Researcher: The target is a SnoaL-like domain-containing protein from the Bacteroidota/Chlorobiota group: MRLFLCIITISLLSSMSFAQSTSVSDEIKAMILNDQKVANETNENLNNYSKAGALEFWSSGGLLNSVTNEVLVNRFDNLSLQAKHIEVISIAGGQAAVAMYYNEGSMKPQNAGSVDHYLTRITQVFVKEEGEWVIVAAHFSPVTGGSGTSQTSTDN

The starting design is a 68-residue minibinder: ESSEERSRRILKALLEIYREKGDPDAVVRIEFALRAVDKAPENEDVLVIIRIVNGRLRVRPFLFEKEN

The predicted pose of the binder on its target:
């Protein structure tokens, strides 16, 4: 019996050493920033959804969208967005995370009208599937006036 | 062979393999990574992370500013 306990303890210690280098918050923040940078430079966006797909509210309005896990690229004639003020809440012992942030800039989707001042509040929910962060839910809502929050933070 | 040339060569080889396998999700991901390599500015390097888990391919490009 003591020999089995020693073997189990050694295996658990090895697993713990690996997890030390980057917090979930830092990892998710870096992913959001990198994915936006890649999208701006390619004029393409590729979302990484769960195998089960995701549920999303889009900034264009309308009803709740059920998104499949099919891998599809969104294409733009131009895309220039900046993710700002990214805050991340790690939940479920680091197996899930919620990111809340703003995305601001401009875009021309290939099959839709230009958005000269895109400004949305974003909530994204990630889970870790097979060592990769994937989206299971998101909410995109436009900020009224498209200028941000200056009127709520200062009088003018 | 530069890092960019190597990345492109490897991605093109993978693209042929996964087209032959009939895995459209993998093909889309590889093609996206190829475009990231092709469109990266001269002042940036591209790192492509490739993972195969349970026979499924995941490909993610990362962009870094080059060190002078």
């Amino acid at each position: 019996m003591r020999l089995f306990l020693c073997i189990i303890t050694i295996s658990l210690l090895s697993s713990m050493s690996f997890a030390q280098s980057t917090s979930v918050s830092d990892e998710i923040k870096a992913m959001i920033l990198n994915d936006q940078k890649v999208a701006n430079e390619t004029n393409e966006n590729l979302n990484n959804y769960s195998k089960a797909g995701a549920l999303e509210f889009w900034s264009s309005g309308g009803l709740l969208n059920s998104v499949t896990n099919e891998v599809l690229v969104n294409r733009f004639d131009n895309l220039s967005l900046q993710a700002k003020h990214i805050e991340v809440i790690s939940i479920a012992g680091g197996q899930a995370a919620v990111a809340m942030y703003y995305n601001e800039g401009s875009m021309k989707p290939q099959n839709a009208g230009s958005v000269d001042h895109y400004l949305t509040r974003i909530t994204q929910v990630f889970v870790k599937e097979e060592g990769e962060w994937v989206i299971v839910a998101a909410h995109f809502s436009p900020v009224t006036g498209g200028s941000g929050t200056s009127q709520t933070s200062t009088d003018n | 062979e530069s890092s960019e040339e190597r990345s492109r060569r490897i991605l093109k080889a993978l693209l042929e393999i996964y087209r032959e396998k009939g895995d459209p999700d993998a093909v889309v991901r590889i093609e996206f990574a190829l475009r990231a390599v092709d469109k990266a500015p001269e002042n940036e390097d591209v790192l492509v992370i490739i993972r195969i888990v349970n026979g499924r391919l995941r490909v993610r490009p990362f962009l870094f500013e080059k060190e002078n």

Where does it sit?

Modeller: Its second helix lies against target Val38, Glu44, Leu46, Asn48 and Val71. Its strands reach the target helix carrying Asn34, Asp35 and Lys37, and an acidic patch at target Glu130 and Glu132. All structures and binding changes here come from computational assessment of predicted interfaces, not from measurement.

Researcher: What does E44Y+P61W do in the first round?

Modeller: It greatly reduces predicted binding. In binder strand 1, Glu44 forms a salt bridge with target Lys37, whereas tyrosine only rests against it. In strand 2, Trp61 keeps proline's contacts with target Asn34 and Val38. The lost charge pair or the added bulk could be responsible. The starting design remains the incumbent, our best so far.

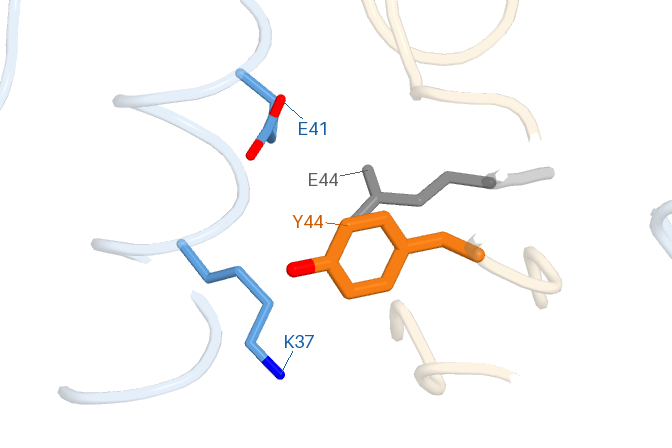
E44Y beside target Lys37 and Glu41, with the old side chain gray, the new one orange and target residues blue. These views use one predicted model apiece and draw its polar contacts as dashes; the discussion ignores those that don't recur across predictions.

Researcher: And V53F+L63M?

Modeller: This pair outperforms the incumbent in silico and is carried forward. In strand 1, Phe53 keeps valine's contact with target Glu130 and also reaches target Leu3 and Phe4. In strand 2, Met63 preserves leucine's backbone hydrogen bond to target Asn34 and its packing along that helix. The pose shifts, bringing in target Thr9, Leu12 and Met16. Burying more of this largely hydrophobic N-terminal segment may help, though neither mutation is isolated.

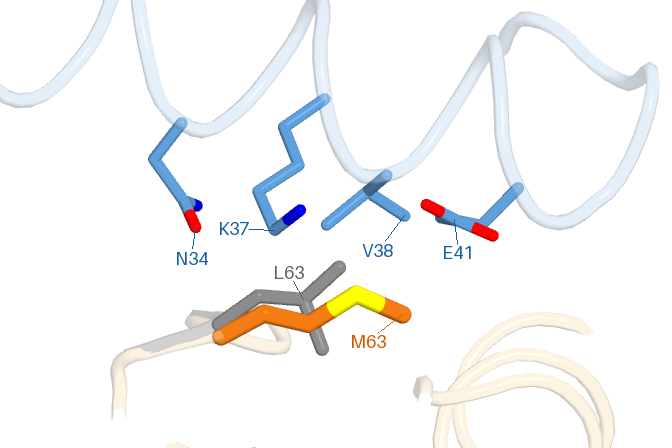
L63M near target Asn34, Lys37, Val38 and Glu41, with the old binder overlaid on the new pose.

Researcher: What about R60K in strand 2?

Modeller: Predicted binding is essentially unchanged, so the incumbent stays. Lysine keeps the salt bridge to target Asp35 but gives up arginine's contacts with target Met31, Glu132 and Trp133, suggesting those are dispensable here.

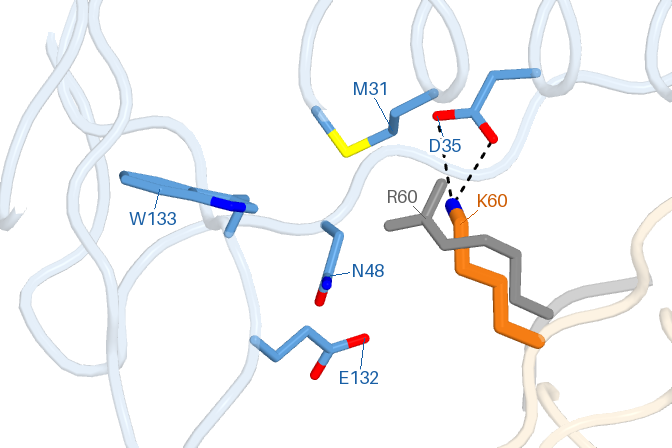
R60K with target Met31, Asp35, Glu132 and Trp133.

Researcher: How does R29H+I52Y+N54V fare?

Modeller: It underperforms badly in silico, with no reliable placement on the target. Binder Arg29, in helix 2, hydrogen-bonds to target Asn48 and touches Val71, which the shorter histidine may not reach. Binder Ile52 in strand 1 and Asn54 in the following loop only graze the target, but replacing them could disturb the fold.

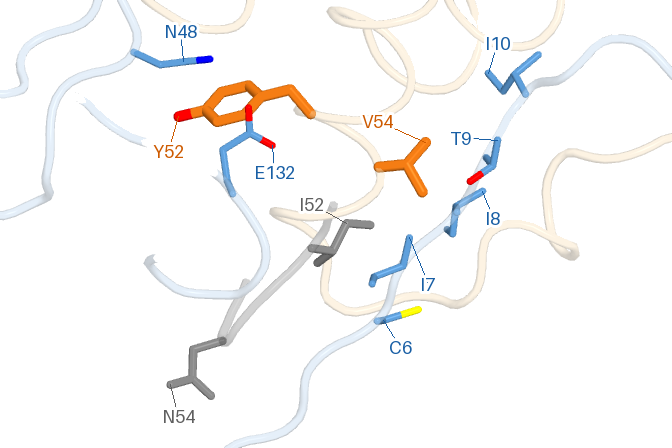
I52Y+N54V overlaid on the earlier pose, near target Cys6 through Ile10.

Researcher: And R35K in helix 2?

Modeller: It is level with the incumbent in silico and is not kept. Lysine preserves arginine's salt bridge to target Glu44 and adds contact with Thr42, so either cation seems to serve. The pose shifts, exchanging packing on the target's N-terminal segment for a backbone hydrogen bond between binder Val46 and target Leu5.

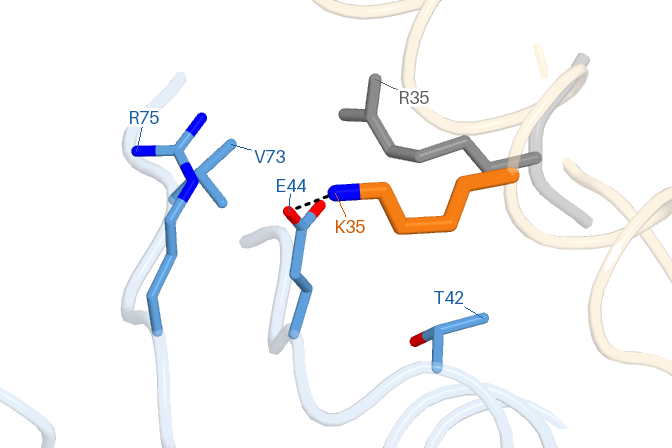
R35K with target Thr42, Glu44, Val73 and Arg75.

Researcher: What comes of R29A+R35Y+R60Q?

Modeller: Predicted binding is sharply reduced, and no dependable complex emerges. In the incumbent, these arginines engage target Asn48, Glu44, and Asp35 with Glu132, respectively. Removing so much positive charge opposite an acidic surface is a plausible cause, though the individual costs are unknown.

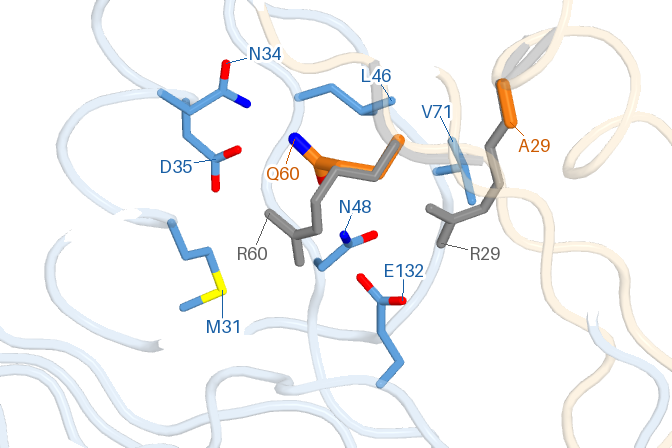
R60Q+R29A overlaid on the earlier pose, near target Asp35, Asn48, Val71 and Glu132.

Researcher: What about R29H+R56F?

Modeller: It underperforms by a wide margin in silico, leaving the pose uncertain. Phenylalanine cannot reproduce the salt bridge from binder Arg56, in strand 2, to target Glu130. Every variant replacing binder Arg29 has also fared poorly, which hints that its bond to target Asn48 matters, but other mutations always accompany the change.

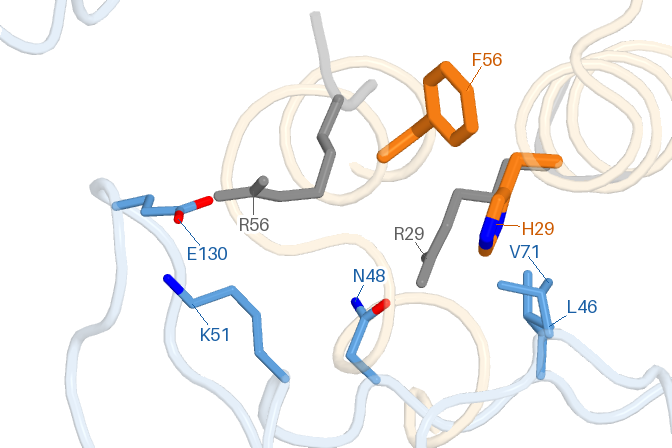
R56F+R29H overlaid on the earlier pose, near target Asn48, Lys51, Val71 and Glu130.

Researcher: And L47F in strand 1?

Modeller: Predicted binding is about the same, and leucine stays. Both side chains touch target Ser11, Met16 and Phe18, while phenylalanine loses Thr9. The larger ring finds no new partner.

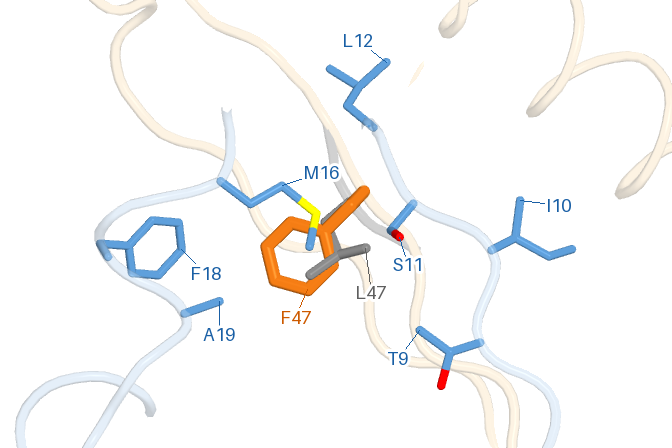
L47F with target Thr9, Ser11, Met16 and Phe18.

Researcher: How does the round with D25V+D45E+N54T go?

Modeller: Predicted binding is strongly reduced, with no trustworthy pose. In the incumbent, Asp25 of helix 2 rests on target Val71, Asp45 of strand 1 meets target Leu12, and loop residue Asn54 hardly reaches the target. These modest contacts do not explain so large a loss.

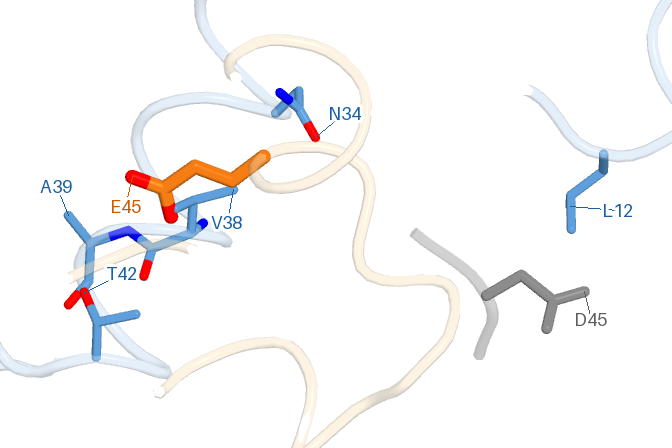
D45E overlaid on the earlier pose, with target Leu12, Asn34, Val38 and Thr42.

Researcher: What does I50V+R60H+P61W do?

Modeller: It underperforms heavily in silico. In a shifted pose, binder Val50 keeps isoleucine's packing on target Ile8 and gains backbone hydrogen bonds to Ile7 and Thr9. However, binder His60 offers a hydrogen bond to target Glu132 in place of arginine's salt bridges, and position 61 moves from target Val38 to Leu46. Binder Met63 also loses its bond to target Asn34. The disruption along strand 2 appears to outweigh the gains on strand 1.

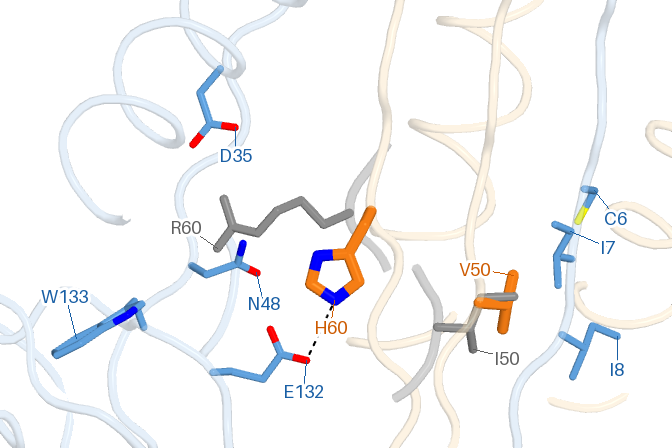
I50V+R60H with target Ile7, Ile8, Asp35 and Glu132.

Researcher: And F32H+R60K+F62Y?

Modeller: Predicted binding is improved, making this the incumbent. In helix 2, His32 retains phenylalanine's packing against target Val38, Glu44 and Leu46, and adds a hydrogen bond to that glutamate. Binder Lys60 keeps only the bridge to target Asp35, and Tyr62 touches target Asn34 as phenylalanine does. Since R60K alone is neutral, a polar ring beside the target's carboxylate is an appealing explanation, but F32H is not isolated.

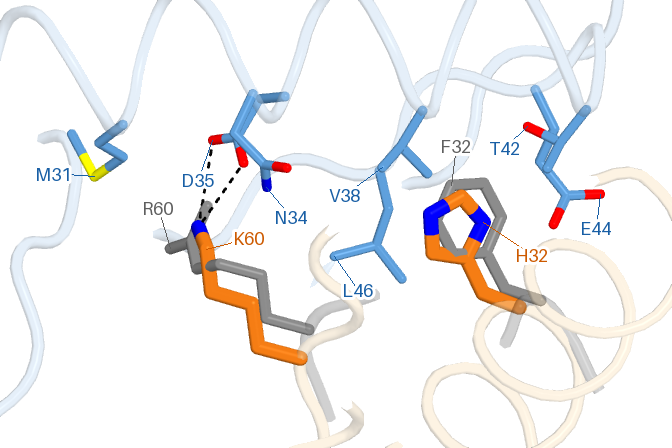
F32H+R60K with target Asp35, Val38, Glu44 and Leu46.

Researcher: What about R56K?

Modeller: It leaves predicted binding practically unchanged and is not adopted. Binder Arg56 forms salt bridges with target Glu70 and Glu130 but also lies against the positive Lys51. Lysine only brushes those glutamates, so lost attraction and relieved repulsion may roughly cancel.

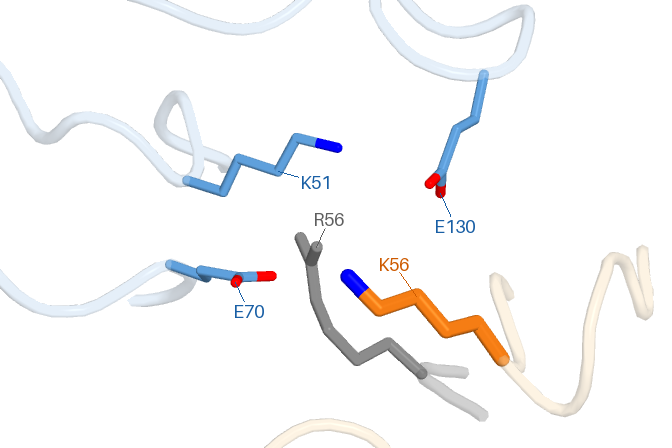
R56K with target Lys51, Glu70 and Glu130.

Researcher: How does L47F fare on this incumbent?

Modeller: Here it underperforms in silico. Binder Leu47 now only skims target Thr9, and phenylalanine finds no lasting contact. In the earlier round the ring could lie against target Met16 and Phe18. Without such partners its bulk may be a liability, so a neutral mutation need not stay neutral as the design changes.

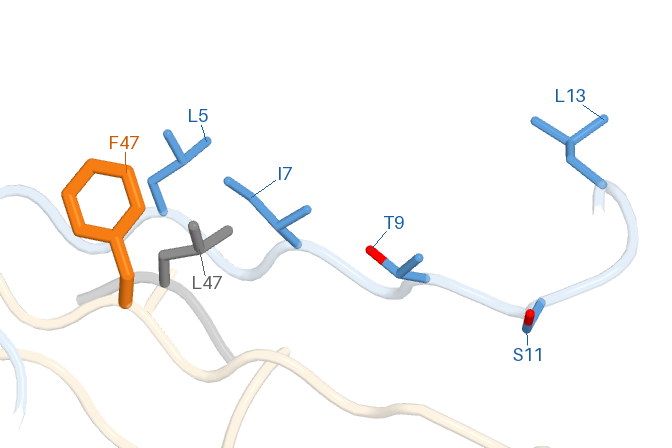
L47F with target Leu5, Ile7, Thr9 and Ser11.

Researcher: And E44D?

Modeller: It outperforms the incumbent in silico and takes its place. Aspartate keeps the salt bridge to target Lys37 while shedding glutamate's packing against it. Elsewhere, binder Glu42 gains a backbone hydrogen bond to target Arg2 and binder Val48 meets target Cys6, although binder His32 loses target Val38 and Arg56 loses target Glu70. The shorter acid may let strand 1 settle against the target's N-terminal strand, with which it pairs in this model.

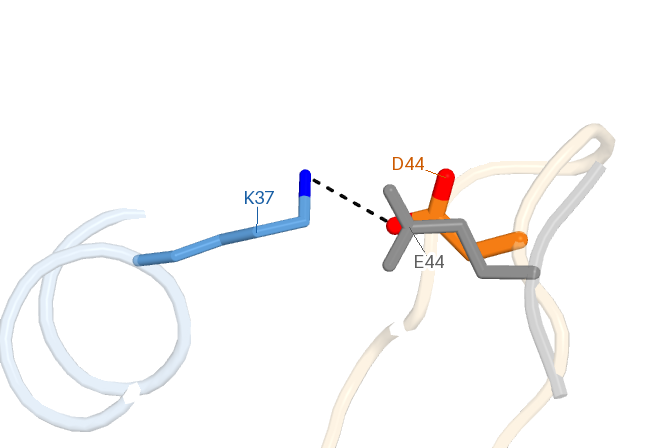
E44D beside target Lys37.

Researcher: What comes of E42Q+V46Q+I52G?

Modeller: Predicted binding is greatly reduced, and the binder cannot be placed reliably. In the incumbent, loop residue Glu42 bonds to target Arg2, while Val46 and Ile52 pair with the target's backbone and cover its Phe4 and Ile10. Glutamine at 46 is polar and glycine at 52 is flexible, so both packing and strand shape probably suffer.

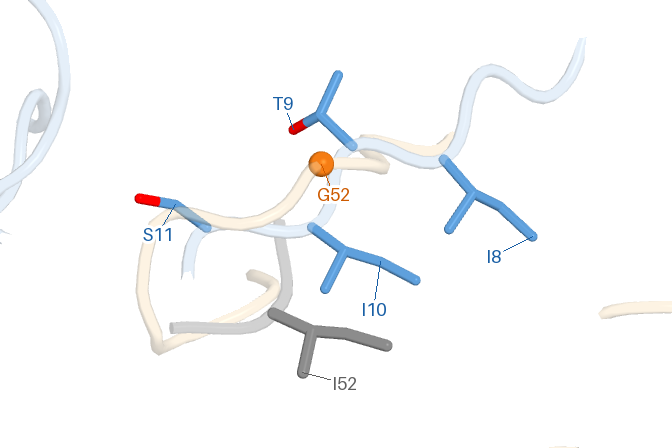
I52G overlaid on the earlier pose, with target Ile8, Thr9, Ile10 and Ser11.

Researcher: What about L47I+F53P+Y62F?

Modeller: This round is a tie in silico, so the incumbent stands. Binder position 47 trades target Leu5 and Ile7 for Thr9, and Phe62 still touches target Asn34. Binder Pro53 keeps target Glu130 but loses Ser11 and Ser14. Next to it, binder Ile52 loses its backbone pairing, while Asn54 gains a hydrogen bond to target Glu130. This end of the strand seems to tolerate some loosening.

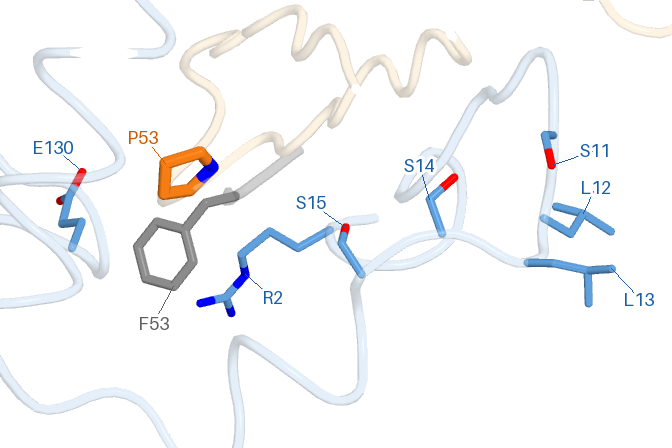
F53P with target Ser11, Ser14 and Glu130.

Researcher: And L11F+R35S+F53L?

Modeller: Predicted binding is reduced. In helix 1, Phe11 loses leucine's contact with target Cys6. Binder Ser35 touches target Thr42 but cannot form the salt bridge to target Glu44, and Leu53 retains only target Glu130. Proline at 53 sheds the same contacts without a net penalty, which points tentatively to positions 11 and 35.

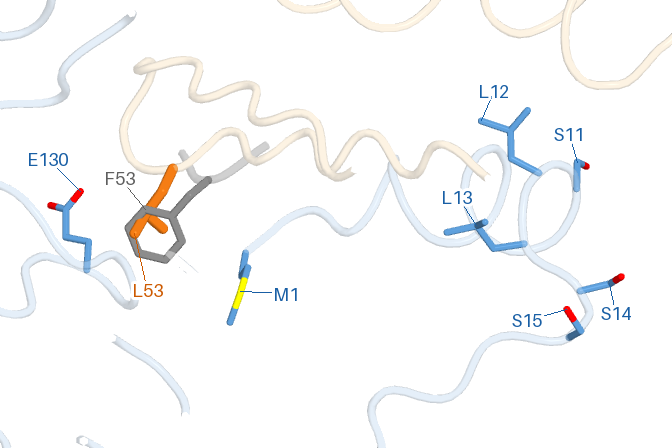
F53L with target Ser11, Ser14 and Glu130.

Researcher: What does E42W do?

Modeller: It underperforms severely in silico. The backbone hydrogen bond from binder Glu42 to target Arg2 disappears, tryptophan finds no stable partner, and the pose shifts, separating binder Arg58 from target Glu70. A bulky ring may distort this loop, and losing negative charge near target Arg2 may add to the cost.

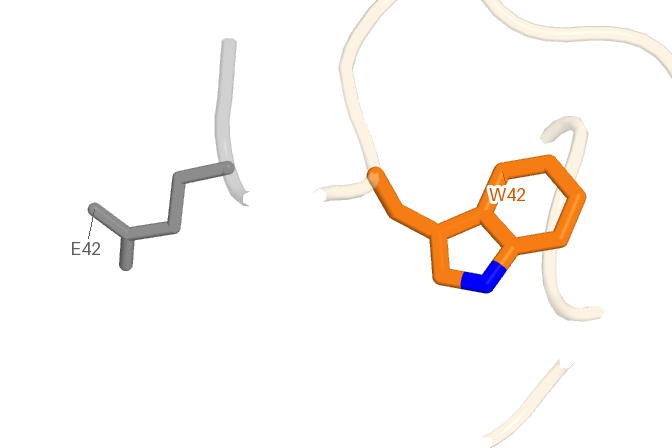
E42W with the old binder overlaid on the new pose and no target residue close enough to draw.

Researcher: And V46T?

Modeller: Predicted binding is drastically reduced, with no credible pose. Binder Val46 makes backbone hydrogen bonds with target Leu3 and Leu5 and lies against Phe4. Threonine has nearly the same shape but swaps a methyl for a hydroxyl, suggesting that this position needs a nonpolar side chain.

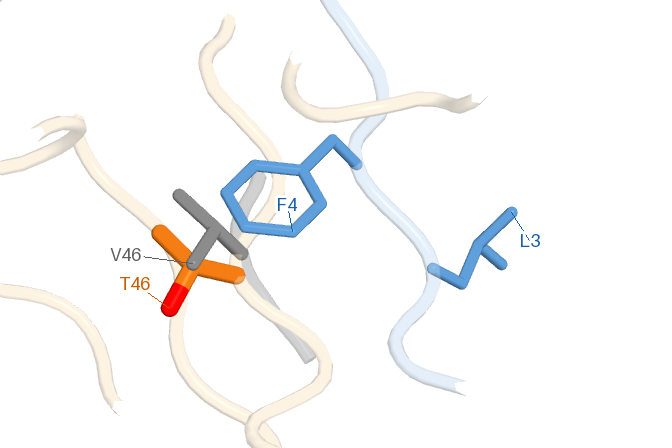
V46T overlaid on the earlier pose, beside target Leu3 and Phe4.

Researcher: Which design is best overall?

Modeller: The one carrying F32H+E44D+V53F+R60K+F62Y+L63M, which far outperforms the start in silico and has a confidently predicted interface: ESSEERSRRILKALLEIYREKGDPDAVVRIEHALRAVDKAPENDDVLVIIRIFNGRLRVKPYMFEKEN

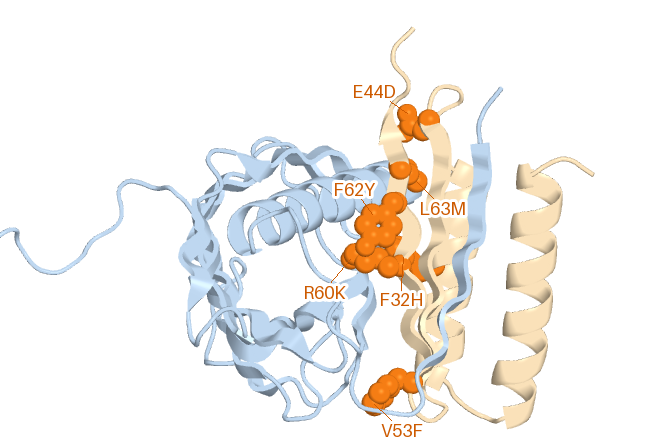
The final complex, with the target pale blue, the binder pale orange and side chains that differ from the start as orange spheres.

Researcher: So what does this target want from a binder?

Modeller: The predictions favor a hydrophobic strand paired with the target's N-terminal segment. Binder Val46, Val48, Ile50 and Ile52 supply backbone hydrogen bonds while covering target Phe4, Cys6, Ile8 and Ile10. Leading into that strand, they favor keeping binder Glu42 near target Arg2 and placing a short acid at 44 opposite target Lys37.

On the target's polar surface, they favor binder Arg29 against target Asn48, and arginine or lysine at 35 and 60 against target Glu44 and Asp35. Binder His32 offers both packing and a hydrogen bond, Arg56 and Arg58 face target glutamates, and the backbones of Pro61 and Met63 hold target Asn34. Binder positions 53 and 62 appear more permissive.

The clearest things to avoid, because single mutations reduce predicted binding, are a hydroxyl at 46, tryptophan at 42 and a ring without a partner at 47. Combined mutations also argue, less directly, against tryptophan at 61, glycine at 52 and stripping away the binder's positive charges.